Nanobody substitutions against a Micromonosporaceae hemerythrin-like domain protein

The target is a hemerythrin-like domain-containing protein from Micromonosporaceae.

Target sequence: MEAFQTIVSPDIVDVLRAEHLRIRQLCDDVRDQKRGALAALRHAVHLHQLGESAVAHPAVRNSGPAGDAIARACQAQGAELERTVTELERRGFDDGLAAVNRALLDHVTRQERDEFPLLRRHVSTQRLHMMSGTMHDVRVMAG

Starting nanobody, with residues numbered sequentially along the chain: EVQLVESGGGVVQPGGSLRLSCVASRILDGLNLMAWYRQTPGNQRDWLATIINEDRRLYADSVKGRFTVSRDNAKNTVYLQMNSLRPEDTALYYCRDLLNQYWGQGTLVTVSS

The predicted pose of the binder on its target:
Amino acid sequence: MEAFQTIVSPDIVDVLRAEHLRIRQLCDDVRDQKRGALAALRHAVHLHQLGESAVAHPAVRNSGPAGDAIARACQAQGAELERTVTELERRGFDDGLAAVNRALLDHVTRQERDEFPLLRRHVSTQRLHMMSGTMHDVRVMAG
Amino acid sequence: EVQLVESGGGVVQPGGSLRLSCVASRILDGLNLMAWYRQTPGNQRDWLATIINEDRRLYADSVKGRFTVSRDNAKNTVYLQMNSLRPEDTALYYCRDLLNQYWGQGTLVTVSS
Repeated sequence: MEAFQTIVSPDIVDVLRAEHLRIRQLCDDVRDQKRGALAALRHAVHLHQLGESAVAHPAVRNSGPAGDAIARACQAQGAELERTVTELERRGFDDGLAAVNRALLDHVTRQERDEFPLLRRHVSTQRLHMMSGTMHDVRVMAG
Repeated sequence: EVQLVESGGGVVQPGGSLRLSCVASRILDGLNLMAWYRQTPGNQRDWLATIINEDRRLYADSVKGRFTVSRDNAKNTVYLQMNSLRPEDTALYYCRDLLNQYWGQGTLVTVSS
């Protein structure tokens, strides 16, 4: 097919889905006690939630009352995910990791089934691509 | 079509303060993701501060502790409070709607004796 210039760059949904896969892999790395995995997991979850809160959830809320409810639910599940990661060591790896895995499953399932399709339906293709750039910029600003 | 209009720039002595305002000509997505930049001649625009929703504020190291970004949704306005101004803060200051990618026209701040 076409060269780089004609292939559509990842939009914000593509980026967030890839982050879901990476976060899942990092959870497996923590389970397997790989060096640095927990720090990487904390960082990835933090940036994931920051990006969603700054860019994705507001756009979905603006789609109407149904979108508002979906975005609020996804935001709450994302906050729960971040909380479980923060508390992982305190609860012990077995119980802490089980809590993280459940929170991740809940968040990913809700977003991919409900939030992301609405985002693509409500927001133009051009704006979805601009939003991925904006999310990157906000993450850089946050350090 | 949306326009962002900055105001409040002027001439001030080192150590002084100014408050810049950025008014949207119509309601944007609740002003949820707004930023301030500045530009000196021959340079790229430098990011200064970002306000996210009601409660999260991010600052560049060069202005942290001296500048404060805030928002008044009733007035459709974002502010940049600049304290302890230095000659190197002399620049054209812009607000930006990061979510919708709109820029204001800029307001000039000059810090000199």

Structures and binding changes alike are computed, not measured: each change reflects how favorably a structure predictor rates the variant's interface.

The first design carries the substitution E54D, in CDR2 of the binder. E54D vs. the reference, here the starting nanobody (predicted binding): advantage to the variant. E54 has no steady contact with the target, while D54 lightly touches the target's S53 and Q75. Nearby, the binder's N53 now rests against the target's P58, and its R56 hydrogen-bonds to S53. Both side chains are acidic, so the shorter one probably just suits this spot better. E54D is carried forward.

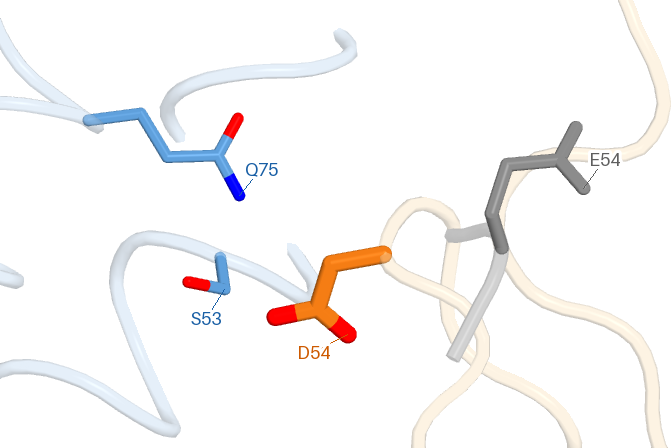
Close-up of E54D, with the old side chain in gray, the new one in orange and the target's S53 and Q75 in blue. In every panel, a dashed line is a polar contact in that particular model; a bond that most other predictions lack is treated as absent in the text.

The next design tries T50R, also in CDR2. If this substitution is made, the binder is predicted to bind the target far worse. In the reference, the small T50 sits against the target's M141. With R50 the model settles on no reliable placement, so there are no new contacts to read. A likely reason is that a long, charged side chain is a poor match for a nonpolar methionine. The reference stays as it was.

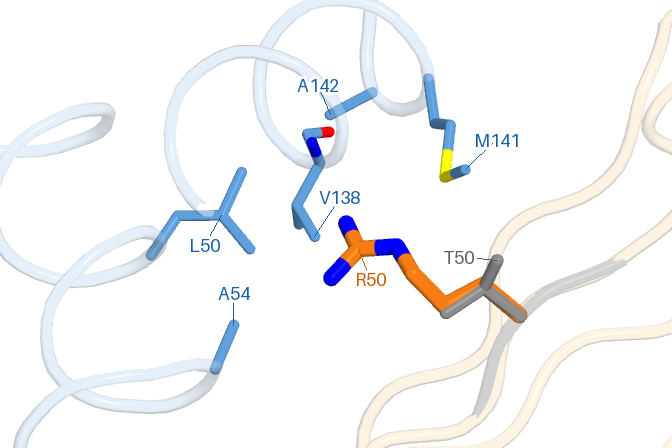
Close-up of T50R, laid onto the earlier design's pose, with the target's L50, A54, V138, M141 and A142.

L58M comes next, near the end of CDR2. In this variant, the predicted bond with the target is about as strong as in the reference. L58 lies against the target's M141 and A142; M58 keeps both and adds V138, while the binder's N53 lets go of P58. Leucine and methionine are both sizeable and nonpolar, which probably explains why they are interchangeable here. The substitution is not kept.

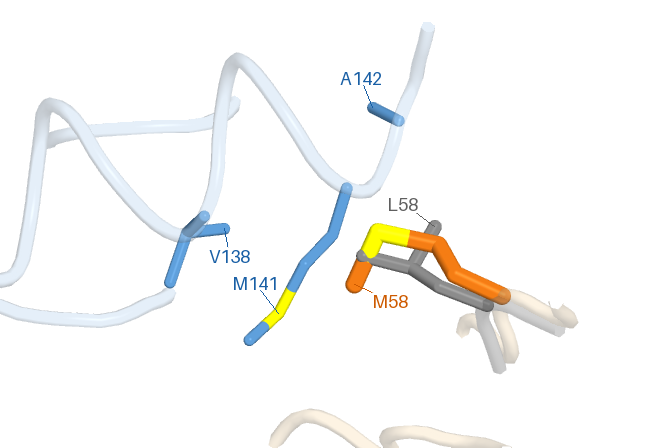
Close-up of L58M, with the target's V138, M141 and A142.

N53W replaces a small polar residue in CDR2 with a large aromatic one. Given N53W, the variant is expected to surpass the reference in binding the target. The side chain of N53 hydrogen-bonds to the backbone of the target's S53 and touches P58. W53 gives up that hydrogen bond but spreads over H57, P58, R61, A71, R72 and Q75 of the target. The binder's R56 also loses its hydrogen bond to S53. The broad aromatic surface presumably outweighs both losses. N53W joins E54D in the reference.

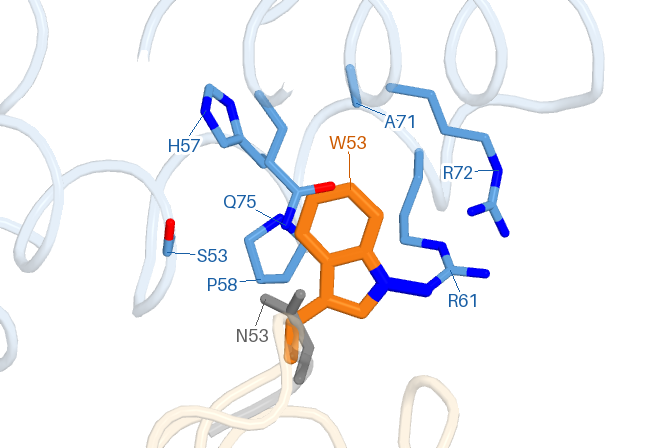
Close-up of N53W, with the target's S53, H57, P58, R61, A71, R72 and Q75.

R56T is a further CDR2 substitution. Swapped into the reference, it is predicted to leave binding about the same. R56 leans on the target's L50 and forms a salt bridge with its E82. The shorter, uncharged T56 keeps only a faint contact with L50. The salt bridge therefore seems to add little to the prediction. The reference keeps R56.

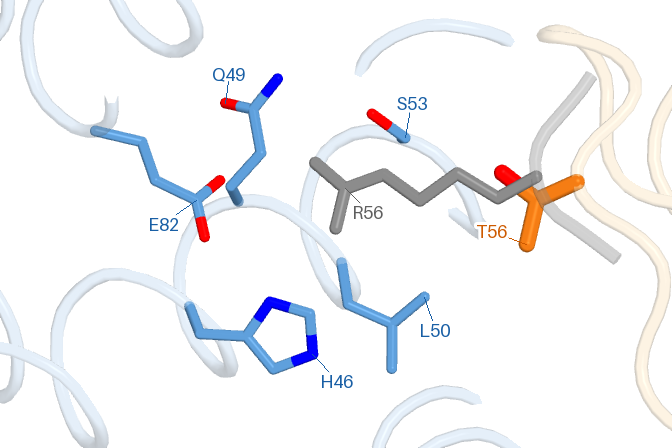
Close-up of R56T, with the target's H46, Q49, L50, S53 and E82.

L99G moves to CDR3. L99G vs. the reference (predicted binding): roughly a tie. L99 lies against the target's V55. G99, with no side chain to offer, loses that contact and only grazes R127. The leucine's contact with V55 seems to count for little, though the contacts do not show what makes up for its loss. L99 stays.

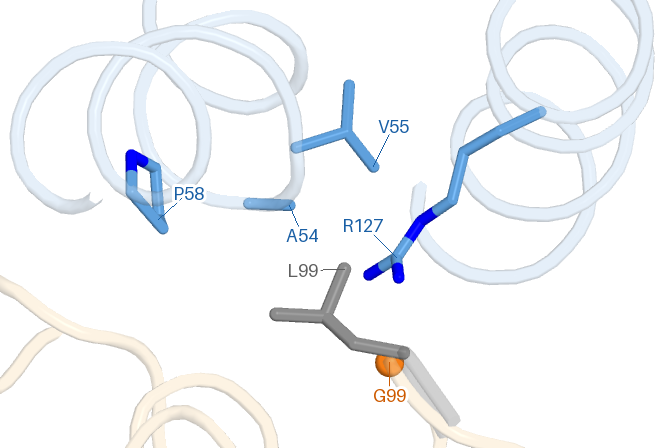
Close-up of L99G, with the target's A54, V55, P58 and R127.

W53F revisits the tryptophan in CDR2. If it is made, the binder is predicted to bind the target about equally well. F53 still covers the target's H57, P58, R61 and Q75 but no longer reaches A71 or R72. Meanwhile the binder's N32, in CDR1, gains a hydrogen bond to R61. Both side chains are aromatic, and that shared character may be what this patch mainly needs. The reference keeps W53.

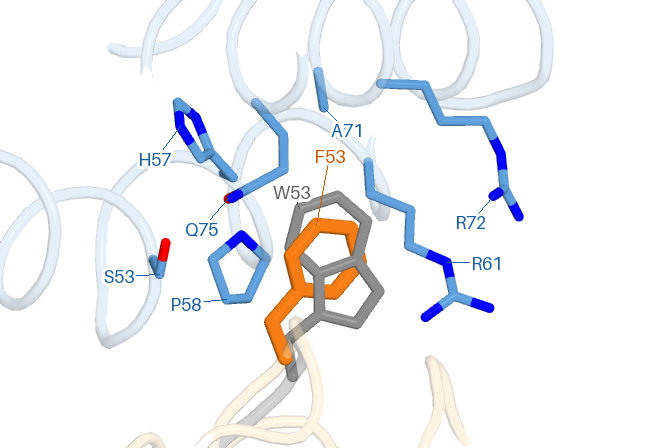
Close-up of W53F, with the target's S53, H57, P58, R61, A71, R72 and Q75.

R56E reverses the charge at position 56. In this variant, the predicted bond with the target is weaker than in the reference. E56 loses the salt bridge with the target's E82 and just brushes L50, and the binder's D29 drops its hydrogen bond to the target's N62. Losing the salt bridge is not enough to explain this, since R56T loses it too and comes out level. Repulsion between two acids, E56 and E82, is a plausible cause. The substitution is dropped.

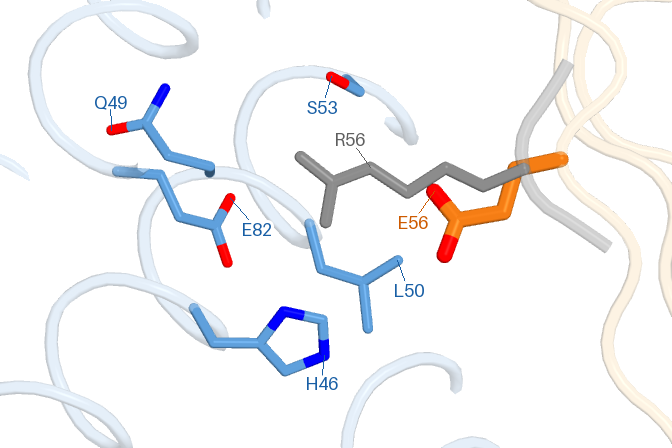
Close-up of R56E, with the target's H46, Q49, L50, S53 and E82.

L58G strips the side chain from position 58. Given L58G, the variant is expected to fall far short of the reference in binding the target. The leucine's contacts with the target's M141 and A142 have no dependable replacement, because the model finds no trustworthy placement for G58. Unlike methionine, glycine has no nonpolar side chain to offer these residues, which probably matters. L58 remains.

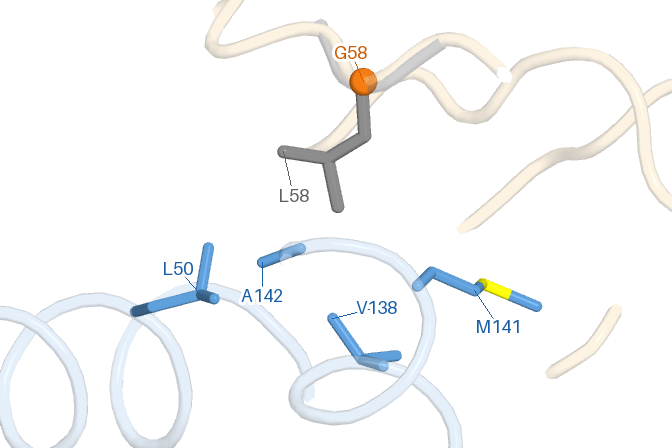
Close-up of L58G, laid onto the earlier design's pose, with the target's L50, V138, M141 and A142.

L98F enlarges a CDR3 side chain. Swapped into the reference, it is predicted to impair binding to the target severely. L98 rests on the target's M141; F98 keeps that contact and adds T134, D137 and V138. The contacts alone do not explain the loss. The bulkier ring may simply fit poorly. L98 stays.

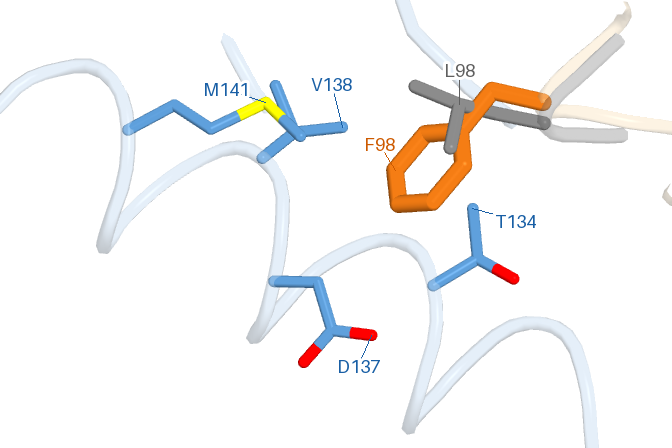
Close-up of L98F, with the target's T134, D137, V138 and M141.

T50R returns, this time in a reference that carries W53. T50R vs. the reference (predicted binding): large advantage to the reference. Again T50 touches the target's M141, and again R50 has no placement to rely on. The tryptophan does not rescue the charged side chain, which fits the earlier idea of a mismatch with methionine. The reference is unchanged.

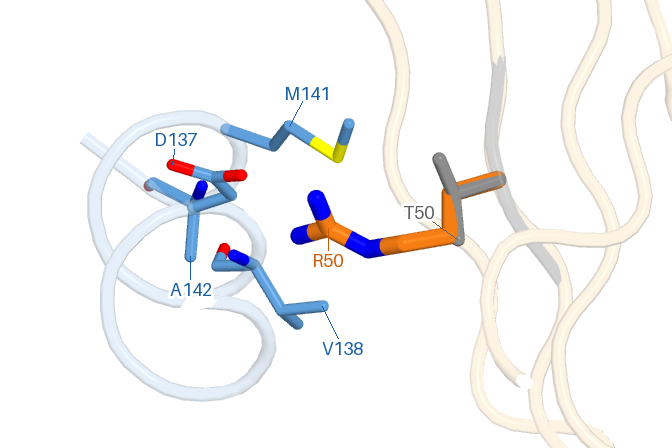
Close-up of T50R, laid onto the earlier design's pose, with the target's D137, V138, M141 and A142.

The next design combines T50M in CDR2 with L98Y and L99V in CDR3. If all three are made, the binder is predicted to bind the target worse. M50 touches the target's V138 as well as M141. Y98 reaches T134, D137 and M141, with a hydrogen bond to D137. V99 gives up V55 for a faint contact with R127. Elsewhere, the binder's W53 loses R72 and its L58 loses M141. Those lost contacts may outweigh the new ones, but the three substitutions cannot be judged separately. None is kept.

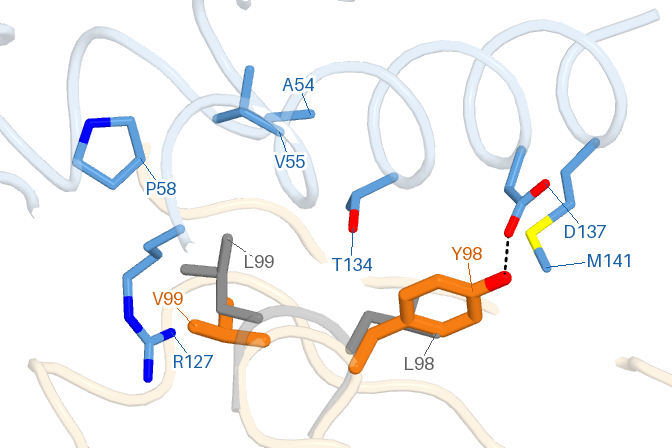
Close-up of L98Y and L99V, with the target's A54, V55, P58, R127, T134, D137 and M141.

Another triple joins D29F and N32D, both in CDR1, with R56T in CDR2. In this variant, the predicted bond with the target is stronger than in the reference. D29 touches and hydrogen-bonds to the target's N62, whereas F29 has no steady contact. N32 rests on P58; D32 does too, and adds a salt bridge with R61. T56 lacks the arginine's salt bridge with E82 and keeps a slight contact with L50. The new pairing of opposite charges at R61 is a likely contributor. R56T alone comes out level earlier, but D29F and N32D are never separated. All three are carried forward.

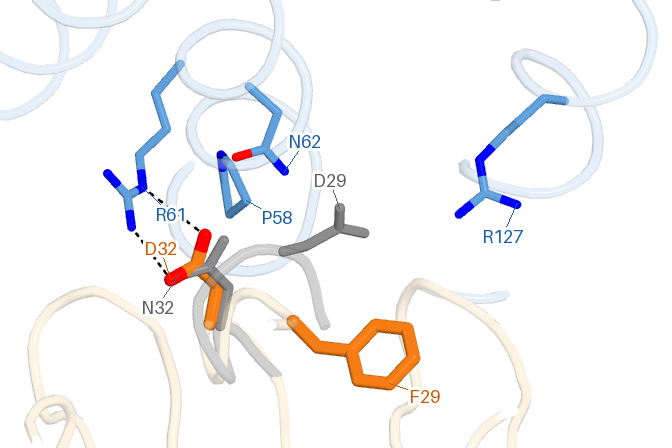
Close-up of N32D and D29F, with the target's P58, R61, N62 and R127.

The following design has D32V in CDR1, D54N in CDR2 and L99N in CDR3. Given these three, the variant is expected to fall short of the reference in binding the target. V32 keeps P58 but loses the salt bridge with the target's R61. D54 hydrogen-bonds to S53 and Q75, while N54 only skims them. L99 touches V55 and P58, and its backbone hydrogen-bonds to R127; N99 keeps the backbone bond and adds one from its side chain, but loses the other two contacts. W53 gains a hydrogen bond to the backbone of the target's S53, while the binder's L33 loses A54 and its I52 loses L50 and S53. Removing two acids may hurt, though the shares cannot be divided. The reference stands.

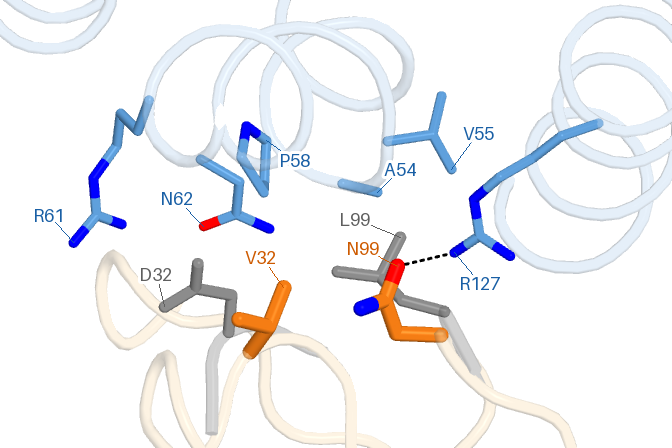
Close-up of L99N and D32V, with the target's A54, V55, P58, R61, N62 and R127.

D32H and L33M in CDR1 are then paired with I52W in CDR2. Swapped into the reference together, they are predicted to impair binding to the target severely. In the reference, D32 touches P58 and pairs with R61, L33 lies against A54 and V138, and I52 covers L50, S53 and A54. None of the replacements has a placement worth interpreting. The much larger W52 may not fit, but no single substitution can be blamed. All three are dropped.

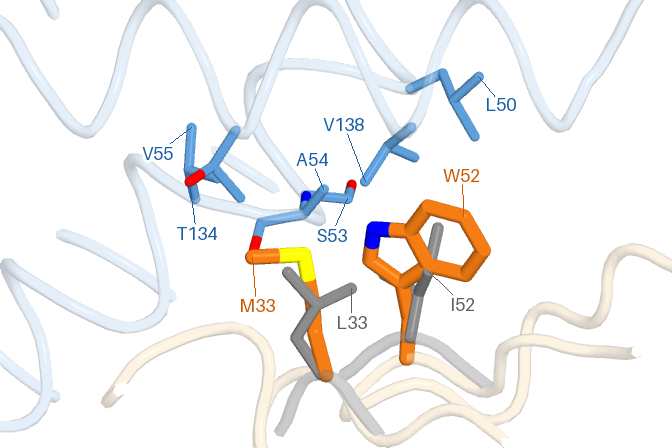
Close-up of I52W and L33M, laid onto the earlier design's pose, with the target's L50, S53, A54, V55, T134 and V138.

L33M appears again, now with T50M and T56I in CDR2. L33M, T50M and T56I vs. the reference (predicted binding): large advantage to the reference. L33 touches the target's A54 and V138, T50 touches M141, and T56 makes a slight contact with L50. The model offers no reliable positions for the new side chains, so the contacts give no reason. Added bulk at position 50 is one possibility. The reference is kept.

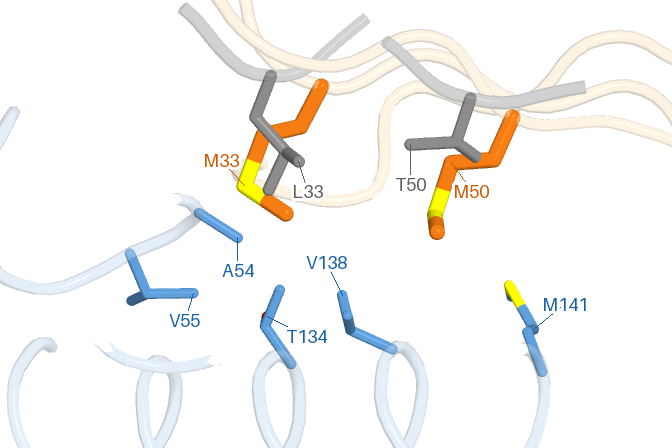
Close-up of L33M and T50M, with the target's A54, V55, T134, V138 and M141.

The best design overall is therefore the one that adds D29F, N32D and R56T to N53W and E54D. It is predicted to bind far better than the starting nanobody.

Best design: EVQLVESGGGVVQPGGSLRLSCVASRILFGLDLMAWYRQTPGNQRDWLATIIWDDTRLYADSVKGRFTVSRDNAKNTVYLQMNSLRPEDTALYYCRDLLNQYWGQGTLVTVSS

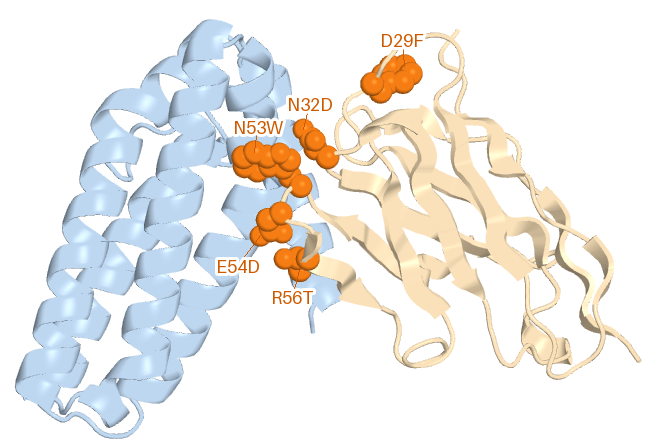
The whole complex of the best design, with the target in pale blue, the binder in pale orange and the side chains that differ from the start as orange spheres.

For this target, the predictions favor a broad aromatic side chain at binder position 53, where W and F come out level over H57, P58, R61 and Q75. They favor D over E at position 54, near S53 and Q75. An acid at position 32 looks useful opposite R61, although it is only ever tested alongside other substitutions. Against the nonpolar M141 and A142, position 58 wants L or M, not G. Position 98 does best with L: F fares far worse, and Y appears only in a weaker combination. Position 50 favors the small T; R fails in both settings, and M appears only in losing combinations. L33 and I52 are best left alone, since they change only in combinations that do far worse. Position 56 accepts R or T, but E beside the target's E82 is best avoided. Position 99 looks undemanding, as even G comes out level, and the value of F29, which has no steady contact, remains unresolved.